Researcher: The target is a histidine phosphatase family protein from Mammaliicoccus. Where does our 73-residue minibinder sit on it?

Modeller: Along several of the target's strands and the neighbouring loops and helices. All structures and binding effects here are computed predictions, with nothing measured experimentally.

Researcher: The target sequence is: MNDLCIKTLQSYLYVSIKPYITKYQTPLTYDSRLNERILSDLPIDNWLTELKMTFSDFNYRIHNGETSLEAQQRILEVFKSIPVNEHALIVTHENIMSLLLNHFDKQFGFDEWKALMNPDLYAIDEALQVKHITI

The starting binder is: QKRGRPYLLGVSPSRSAASPNVVDINSDDDDGPTTVEAEPVERDDRLYLDVLIDSKRGPRTVPLDLGPAPPRQ

Folding the sequences together gives this model.
Amino acid sequence: MNDLCIKTLQSYLYVSIKPYITKYQTPLTYDSRLNERILSDLPIDNWLTELKMTFSDFNYRIHNGETSLEAQQRILEVFKSIPVNEHALIVTHENIMSLLLNHFDKQFGFDEWKALMNPDLYAIDEALQVKHITI
Amino acid sequence: QKRGRPYLLGVSPSRSAASPNVVDINSDDDDGPTTVEAEPVERDDRLYLDVLIDSKRGPRTVPLDLGPAPPRQ
Repeated sequence: MNDLCIKTLQSYLYVSIKPYITKYQTPLTYDSRLNERILSDLPIDNWLTELKMTFSDFNYRIHNGETSLEAQQRILEVFKSIPVNEHALIVTHENIMSLLLNHFDKQFGFDEWKALMNPDLYAIDEALQVKHITI
Repeated sequence: QKRGRPYLLGVSPSRSAASPNVVDINSDDDDGPTTVEAEPVERDDRLYLDVLIDSKRGPRTVPLDLGPAPPRQ
């Protein structure tokens, strides 16, 4: 029933497929809660060190940026909005994707974010376990 | 009730060495839209979502397994 389209920098989309749908008009759904995590509203010198700190302290804030906790909560709301009987493809950005994955696998932190490929693909299975899908 | 399997595709808005995540990423169009298209396909009594990813290496299709196909009417 759903379709997928990534627009440029901030596009995001999820796909939800219900059983028994025989012909799909896959709807395109945009949700700004899937936009990349805003680390800072002002330039910062050593942004990589600051980003690493945000994985160590989820309440750490740089200027008027988002804390890791704030970004994690908004993408988790999107995840929870997907009905339990549907499958979805969520297209988002690497930092905020890492925060969603961290919610389900606390070992997913800064090193795992840094190792992400572009693009990269993960699943959260029916047992809520994080699985890397090799592309 | 078991939850369905959401798949996540991470796409970085900056493939250059520019400062990622520094500010709200305004819609500064970086070369036109990147699209990902998906088509549900049934194979071997299983349902797949074939995801077409358009990258610099050319288009690729990644099949995502959605589990057993639903019974037909």

What does valine in place of the binder's Thr34 do?

Modeller: Predicted affinity is higher. In this loop, threonine only grazes the target's Thr8, whereas valine rests against target Pro119, plausibly a good match for a nonpolar side chain. The pose shifts: binder Arg57 gains a hydrogen bond to that proline's backbone, and binder Pro70 leaves target Pro19. This candidate becomes the template, the design that further edits build on.

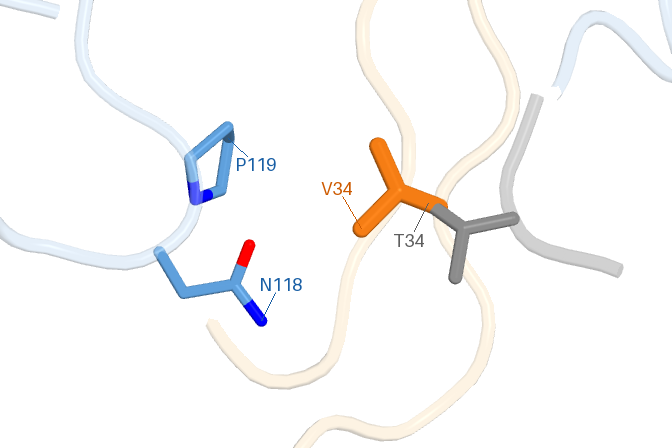
Valine in place of Thr34 near target Asn118 and Pro119, with the old side chain gray, the new one orange and target residues blue. Dashes in these pictures mark polar contacts in a single prediction; the discussion ignores those that don't recur across predictions.

Researcher: And valine in place of Asn21?

Modeller: Computed binding is about the same, so the template stays. The pose moves, but either loop residue only skims the target around Ser40.

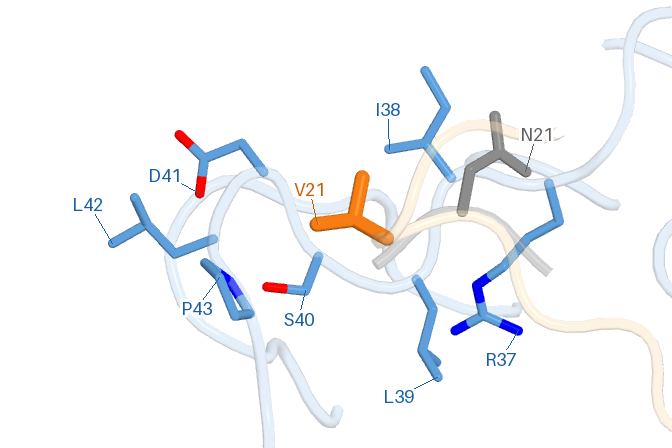
Valine in place of Asn21, beside target Leu39, Ser40 and Asp41.

Researcher: What about tryptophan in place of Ser55?

Modeller: It performs on a par with the template in silico and is not kept. This loop serine brushes target Pro119, while the large ring lies against target Asn118, Pro119 and Ile135. The pose shifts and binder Arg57 loses its hydrogen bond, which may cancel the gain.

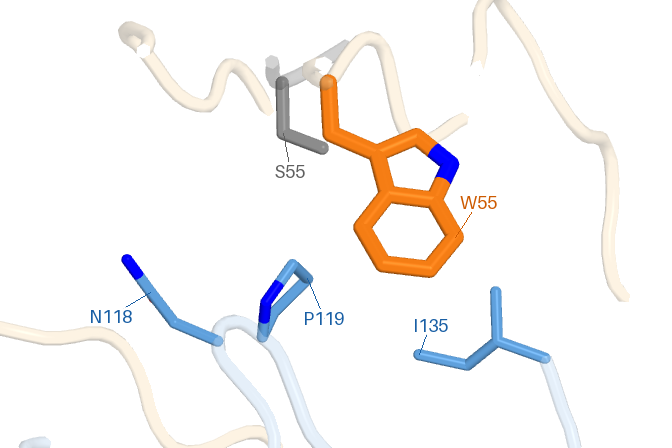
Tryptophan in place of Ser55, with target Asn118, Pro119 and Ile135.

Researcher: Leucine in place of Glu37?

Modeller: Predicted affinity hardly changes, and the template stands. Glutamate, in the binder's second strand, has no lasting target contact, and leucine only just reaches target Asp3, Leu4 and Cys5.

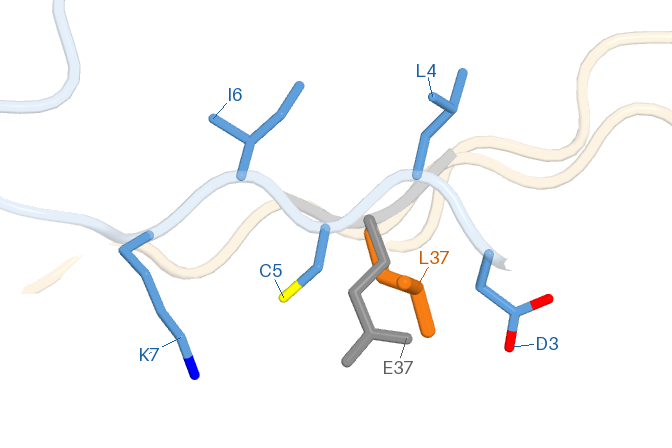
Leucine in place of Glu37, near target Asp3, Leu4 and Cys5.

Researcher: How about tyrosine in place of Arg5, with proline in place of Ile25?

Modeller: This candidate outperforms the template in silico, and both edits carry forward. In the first strand, arginine forms a salt bridge with target Glu126; tyrosine instead lies against target Phe79, Asp125, Glu126 and Leu128. Binder Pro6 also gains contact with target Ile82 and Ile90. Neither residue at loop position 25 steadily touches the target, though proline may stiffen the loop. Neither edit can take the credit alone.

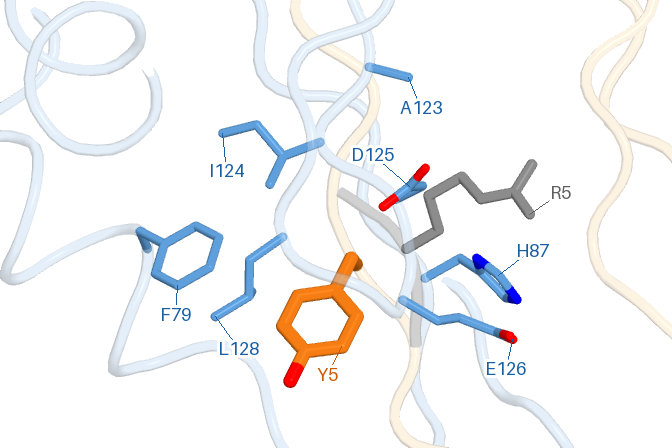
Tyrosine in place of Arg5, among target Phe79, Asp125, Glu126 and Leu128.

Researcher: Phenylalanine in place of Leu9, and histidine in place of Leu66?

Modeller: Computed binding goes down, so both leucines stay. Binder Leu9, in the first strand, makes backbone hydrogen bonds with target Ile90 and Thr92 and nestles against Val91 and Leu121. Phenylalanine preserves these, but the pose shifts, perhaps to accommodate its bulk. In the fourth strand, histidine hydrogen-bonds to target His87 but lacks leucine's contact with target Leu4. Either edit could be responsible.

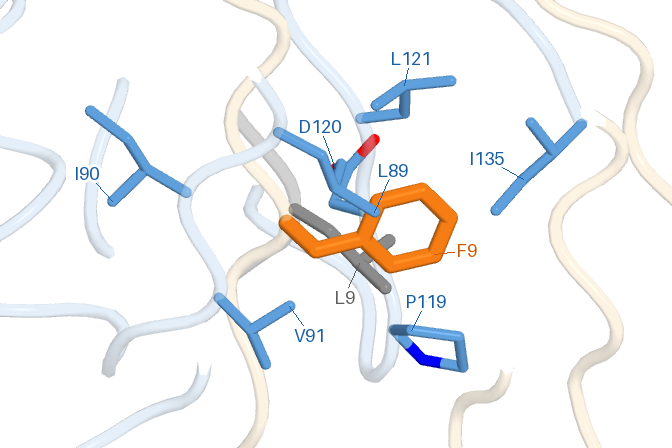
Phenylalanine in place of Leu9, with target Val91, Pro119 and Leu121.

Researcher: Asparagine in place of Leu9, plus phenylalanine in place of Ser12?

Modeller: The pair underperforms in silico and is dropped. Asparagine loses leucine's backbone pairing and close packing in a shifted pose, suggesting that a polar group suits this greasy patch poorly. In the adjoining loop, phenylalanine touches target Asp120, but serine's backbone hydrogen bond to target Asn118 is gone, which may also matter.

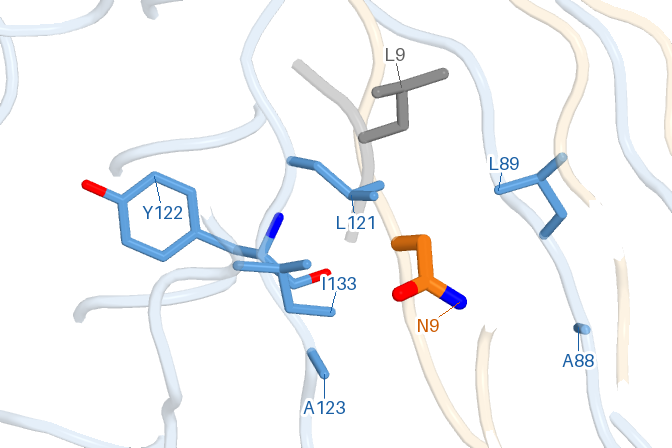
Asparagine in place of Leu9, near target Ala88, Tyr122 and Ala123.

Researcher: What happens with arginine in place of Leu9 and glutamine in place of Arg57?

Modeller: Predicted affinity is far lower, and the template is retained. The binder shifts, leaving position 9 without a stable partner, possibly because charge is costly to bury. Glutamine lacks the old arginine's hydrogen bond to target Pro119 and its packing along target Met117 to Pro119.

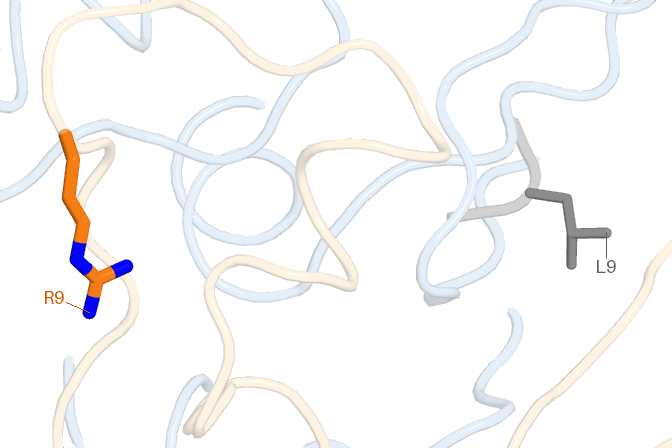
Arginine in place of Leu9, with no target residue near enough to draw.

Researcher: Isoleucine in place of Pro6?

Modeller: Computed binding holds level, and proline stays. Both first-strand residues fit against target Phe79, Ile82, Ala88 and Ile90 and pair with the backbone of Ile124, so either nonpolar shape seems adequate.

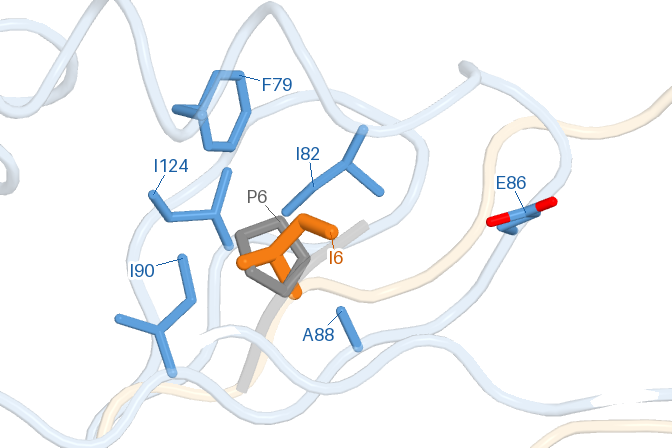
Isoleucine in place of Pro6, among target Phe79, Ile82, Ala88 and Ile90.

Researcher: Proline in place of Ser14?

Modeller: It roughly ties with the template in silico and is not adopted. This loop position goes from no persistent contact to a glancing one with target Tyr12.

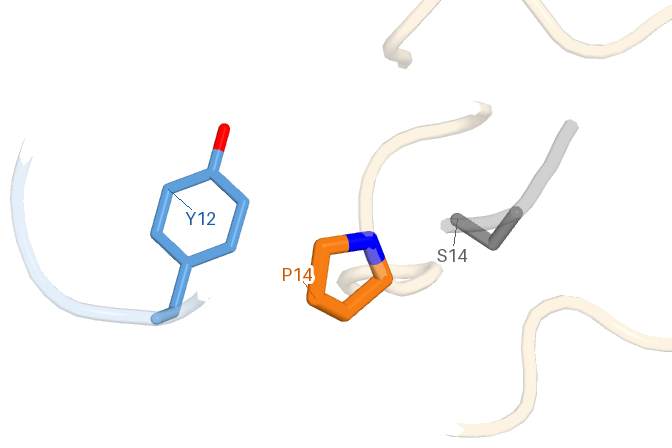
Proline in place of Ser14, near target Tyr12.

Researcher: Take phenylalanine in place of Tyr5 together with glutamate in place of Leu9.

Modeller: Computed binding goes down sharply, and neither is kept. The pose changes, both positions lose their hold, and binder Pro6 comes away from target Phe79, Ile82 and Ile90. A charge facing target Val91 and Leu121 is a plausible cause, though the edits are not separated.

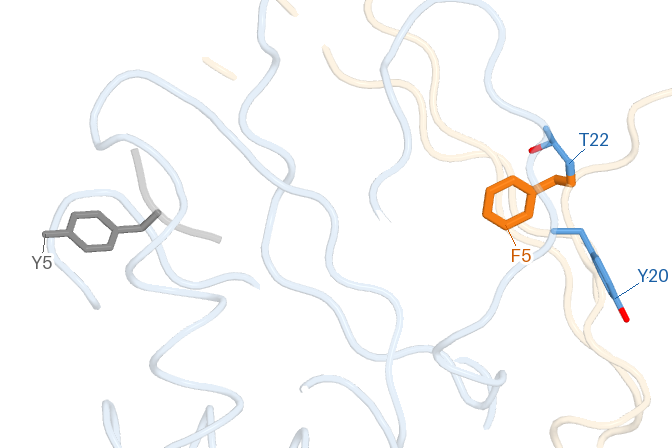
Phenylalanine in place of Tyr5, with target Tyr20 and Thr22.

Researcher: Arginine in place of Tyr7, and valine in place of Ala38?

Modeller: Predicted affinity is lower, so the template stands. Tyrosine pairs with the backbone of target Ala88 and Ile90 and leans on Ala123 and Ile133. Arginine loses that packing and pairs with target Ala88 and Ile124, suggesting that the first strand slips. Valine, in the second strand, trades alanine's faint contacts for target Leu89 and could also drive the shift.

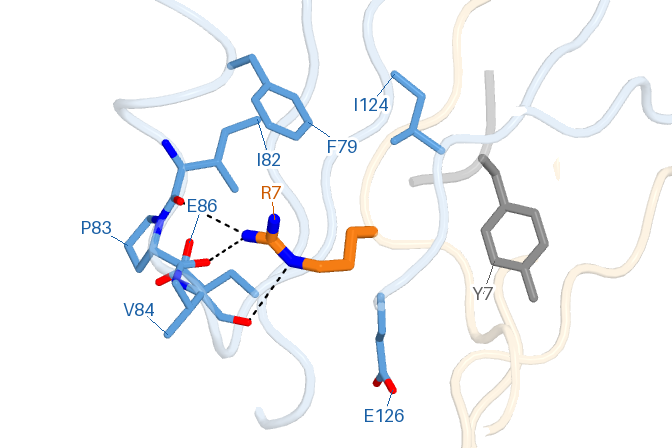
Arginine in place of Tyr7, near target Phe79, Ile82 and Ile124.

Researcher: And arginine in place of Tyr5, with phenylalanine in place of Tyr7?

Modeller: Predicted affinity is essentially unchanged, and both tyrosines stay. Arginine still lies along target Asp125 and Glu126, though not Phe79 or Leu128. Phenylalanine reproduces the contacts of binder Tyr7, so that hydroxyl appears dispensable.

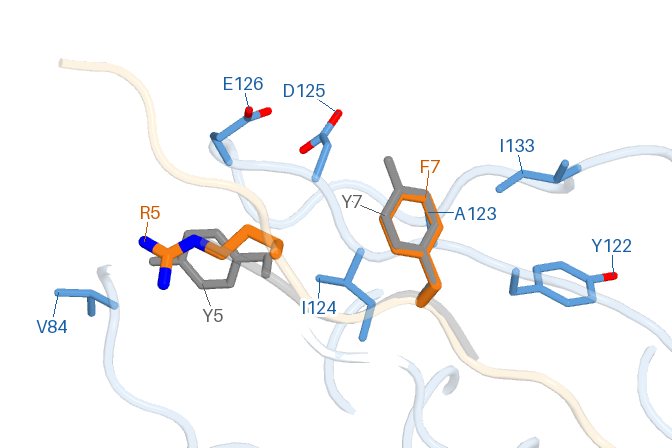
Arginine in place of Tyr5 and phenylalanine in place of Tyr7, with target Ala123, Asp125, Glu126 and Ile133.

Researcher: Glutamine in place of Tyr5, plus arginine in place of Ile53?

Modeller: This candidate underperforms by a wide margin in silico and is set aside. Its placement is too uncertain for contacts to explain why. In the template, third-strand Ile53 lightly touches target Pro119 and Ile135, nonpolar neighbours that might disfavor a charge.

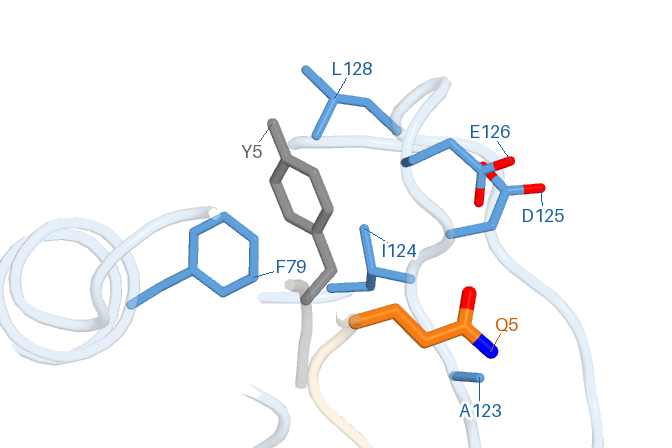
Glutamine in place of Tyr5, with target Phe79, Asp125 and Glu126.

Researcher: Proline in place of Asp24?

Modeller: Computed binding goes up, making this the template. Aspartate scarcely reaches target Trp47, whereas proline settles against it. Nearby, binder Asn21 gains a backbone hydrogen bond with target Leu39, and binder Val23 meets target Glu36, although binder Tyr5 leaves target Phe79. Proline rings often sit well on aromatic faces, and this one may also steady its loop.

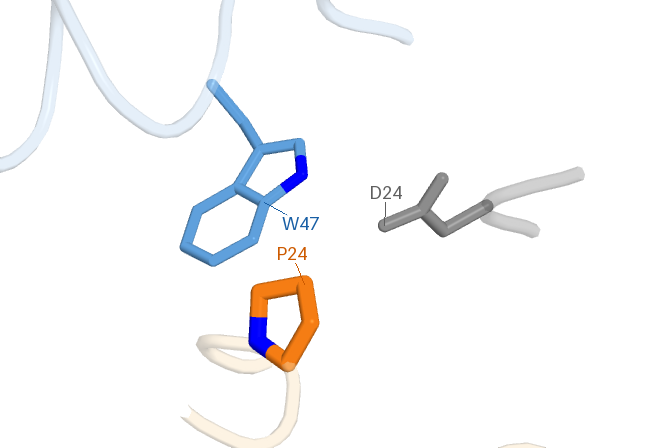
Proline in place of Asp24, beside target Trp47.

Researcher: Serine in place of Tyr5?

Modeller: The candidate about matches the template in silico, so tyrosine remains. Packing against target His87, Asp125 and Glu126 fades to light touches, suggesting that the ring contributes little here.

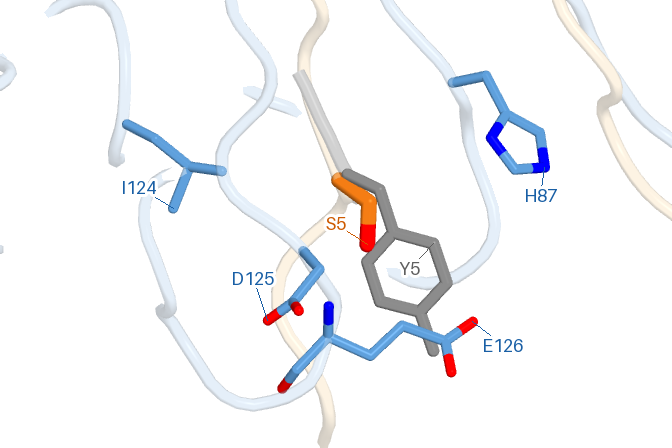
Serine in place of Tyr5, near target His87, Asp125 and Glu126.

Researcher: Asparagine in place of Val11, with isoleucine in place of Pro24?

Modeller: Predicted affinity is much lower, and both are discarded. In the first strand, asparagine keeps backbone bonds to target Thr92 and His93 but loses valine's contact with target Leu13. Isoleucine reaches beyond target Trp47 to Leu39, Leu51, Asn95 and Trp113, yet the pose shifts and binder Asn21 loses its bond to target Leu39. The extra packing may come at the expense of the overall fit, but the edits cannot be disentangled.

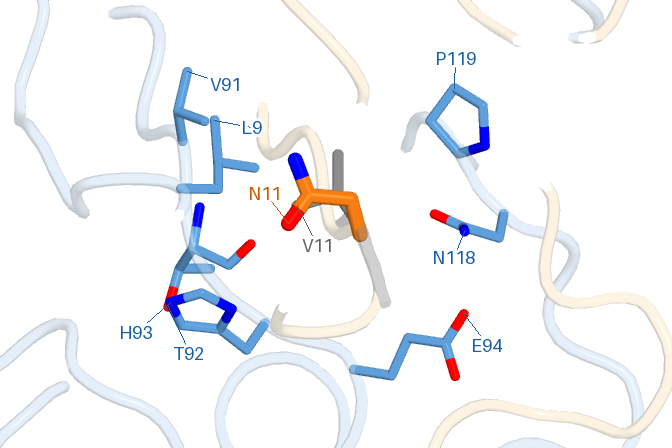
Asparagine in place of Val11, with target Thr92, His93 and Glu94.

Researcher: Which candidate is best overall?

Modeller: The one carrying Tyr5, Pro24, Pro25 and Val34. It far outperforms the start in silico, with a confidently predicted interface. Its sequence is: QKRGYPYLLGVSPSRSAASPNVVPPNSDDDDGPVTVEAEPVERDDRLYLDVLIDSKRGPRTVPLDLGPAPPRQ

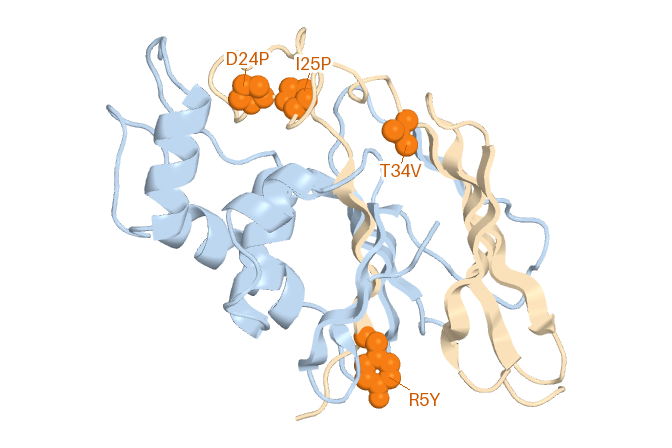
The final complex, with the target pale blue, the binder pale orange and side chains that differ from the start as orange spheres.

Researcher: So what does this target want from a binder?

Modeller: The predictions favor a binder strand, positions 6 to 11, that pairs its backbone with target Ala88 to Thr92 and Asp120 to Ile124. They favor nonpolar side chains along it: proline or isoleucine at 6, an aromatic ring at 7, leucine at 9 and valine at 11, alongside the unvaried Leu8. In the binder's loops, they favor proline at 24 against target Trp47 and valine at 34 against target Pro119. Binder position 5 is tolerant, and added contacts at 37 or 55 bring no clear gain. Polar or charged residues at 9, 11 or 53, arginine at 7 and extra bulk at 9 or 24 all accompany lower predicted affinity and look best avoided, though each appears only in a paired edit.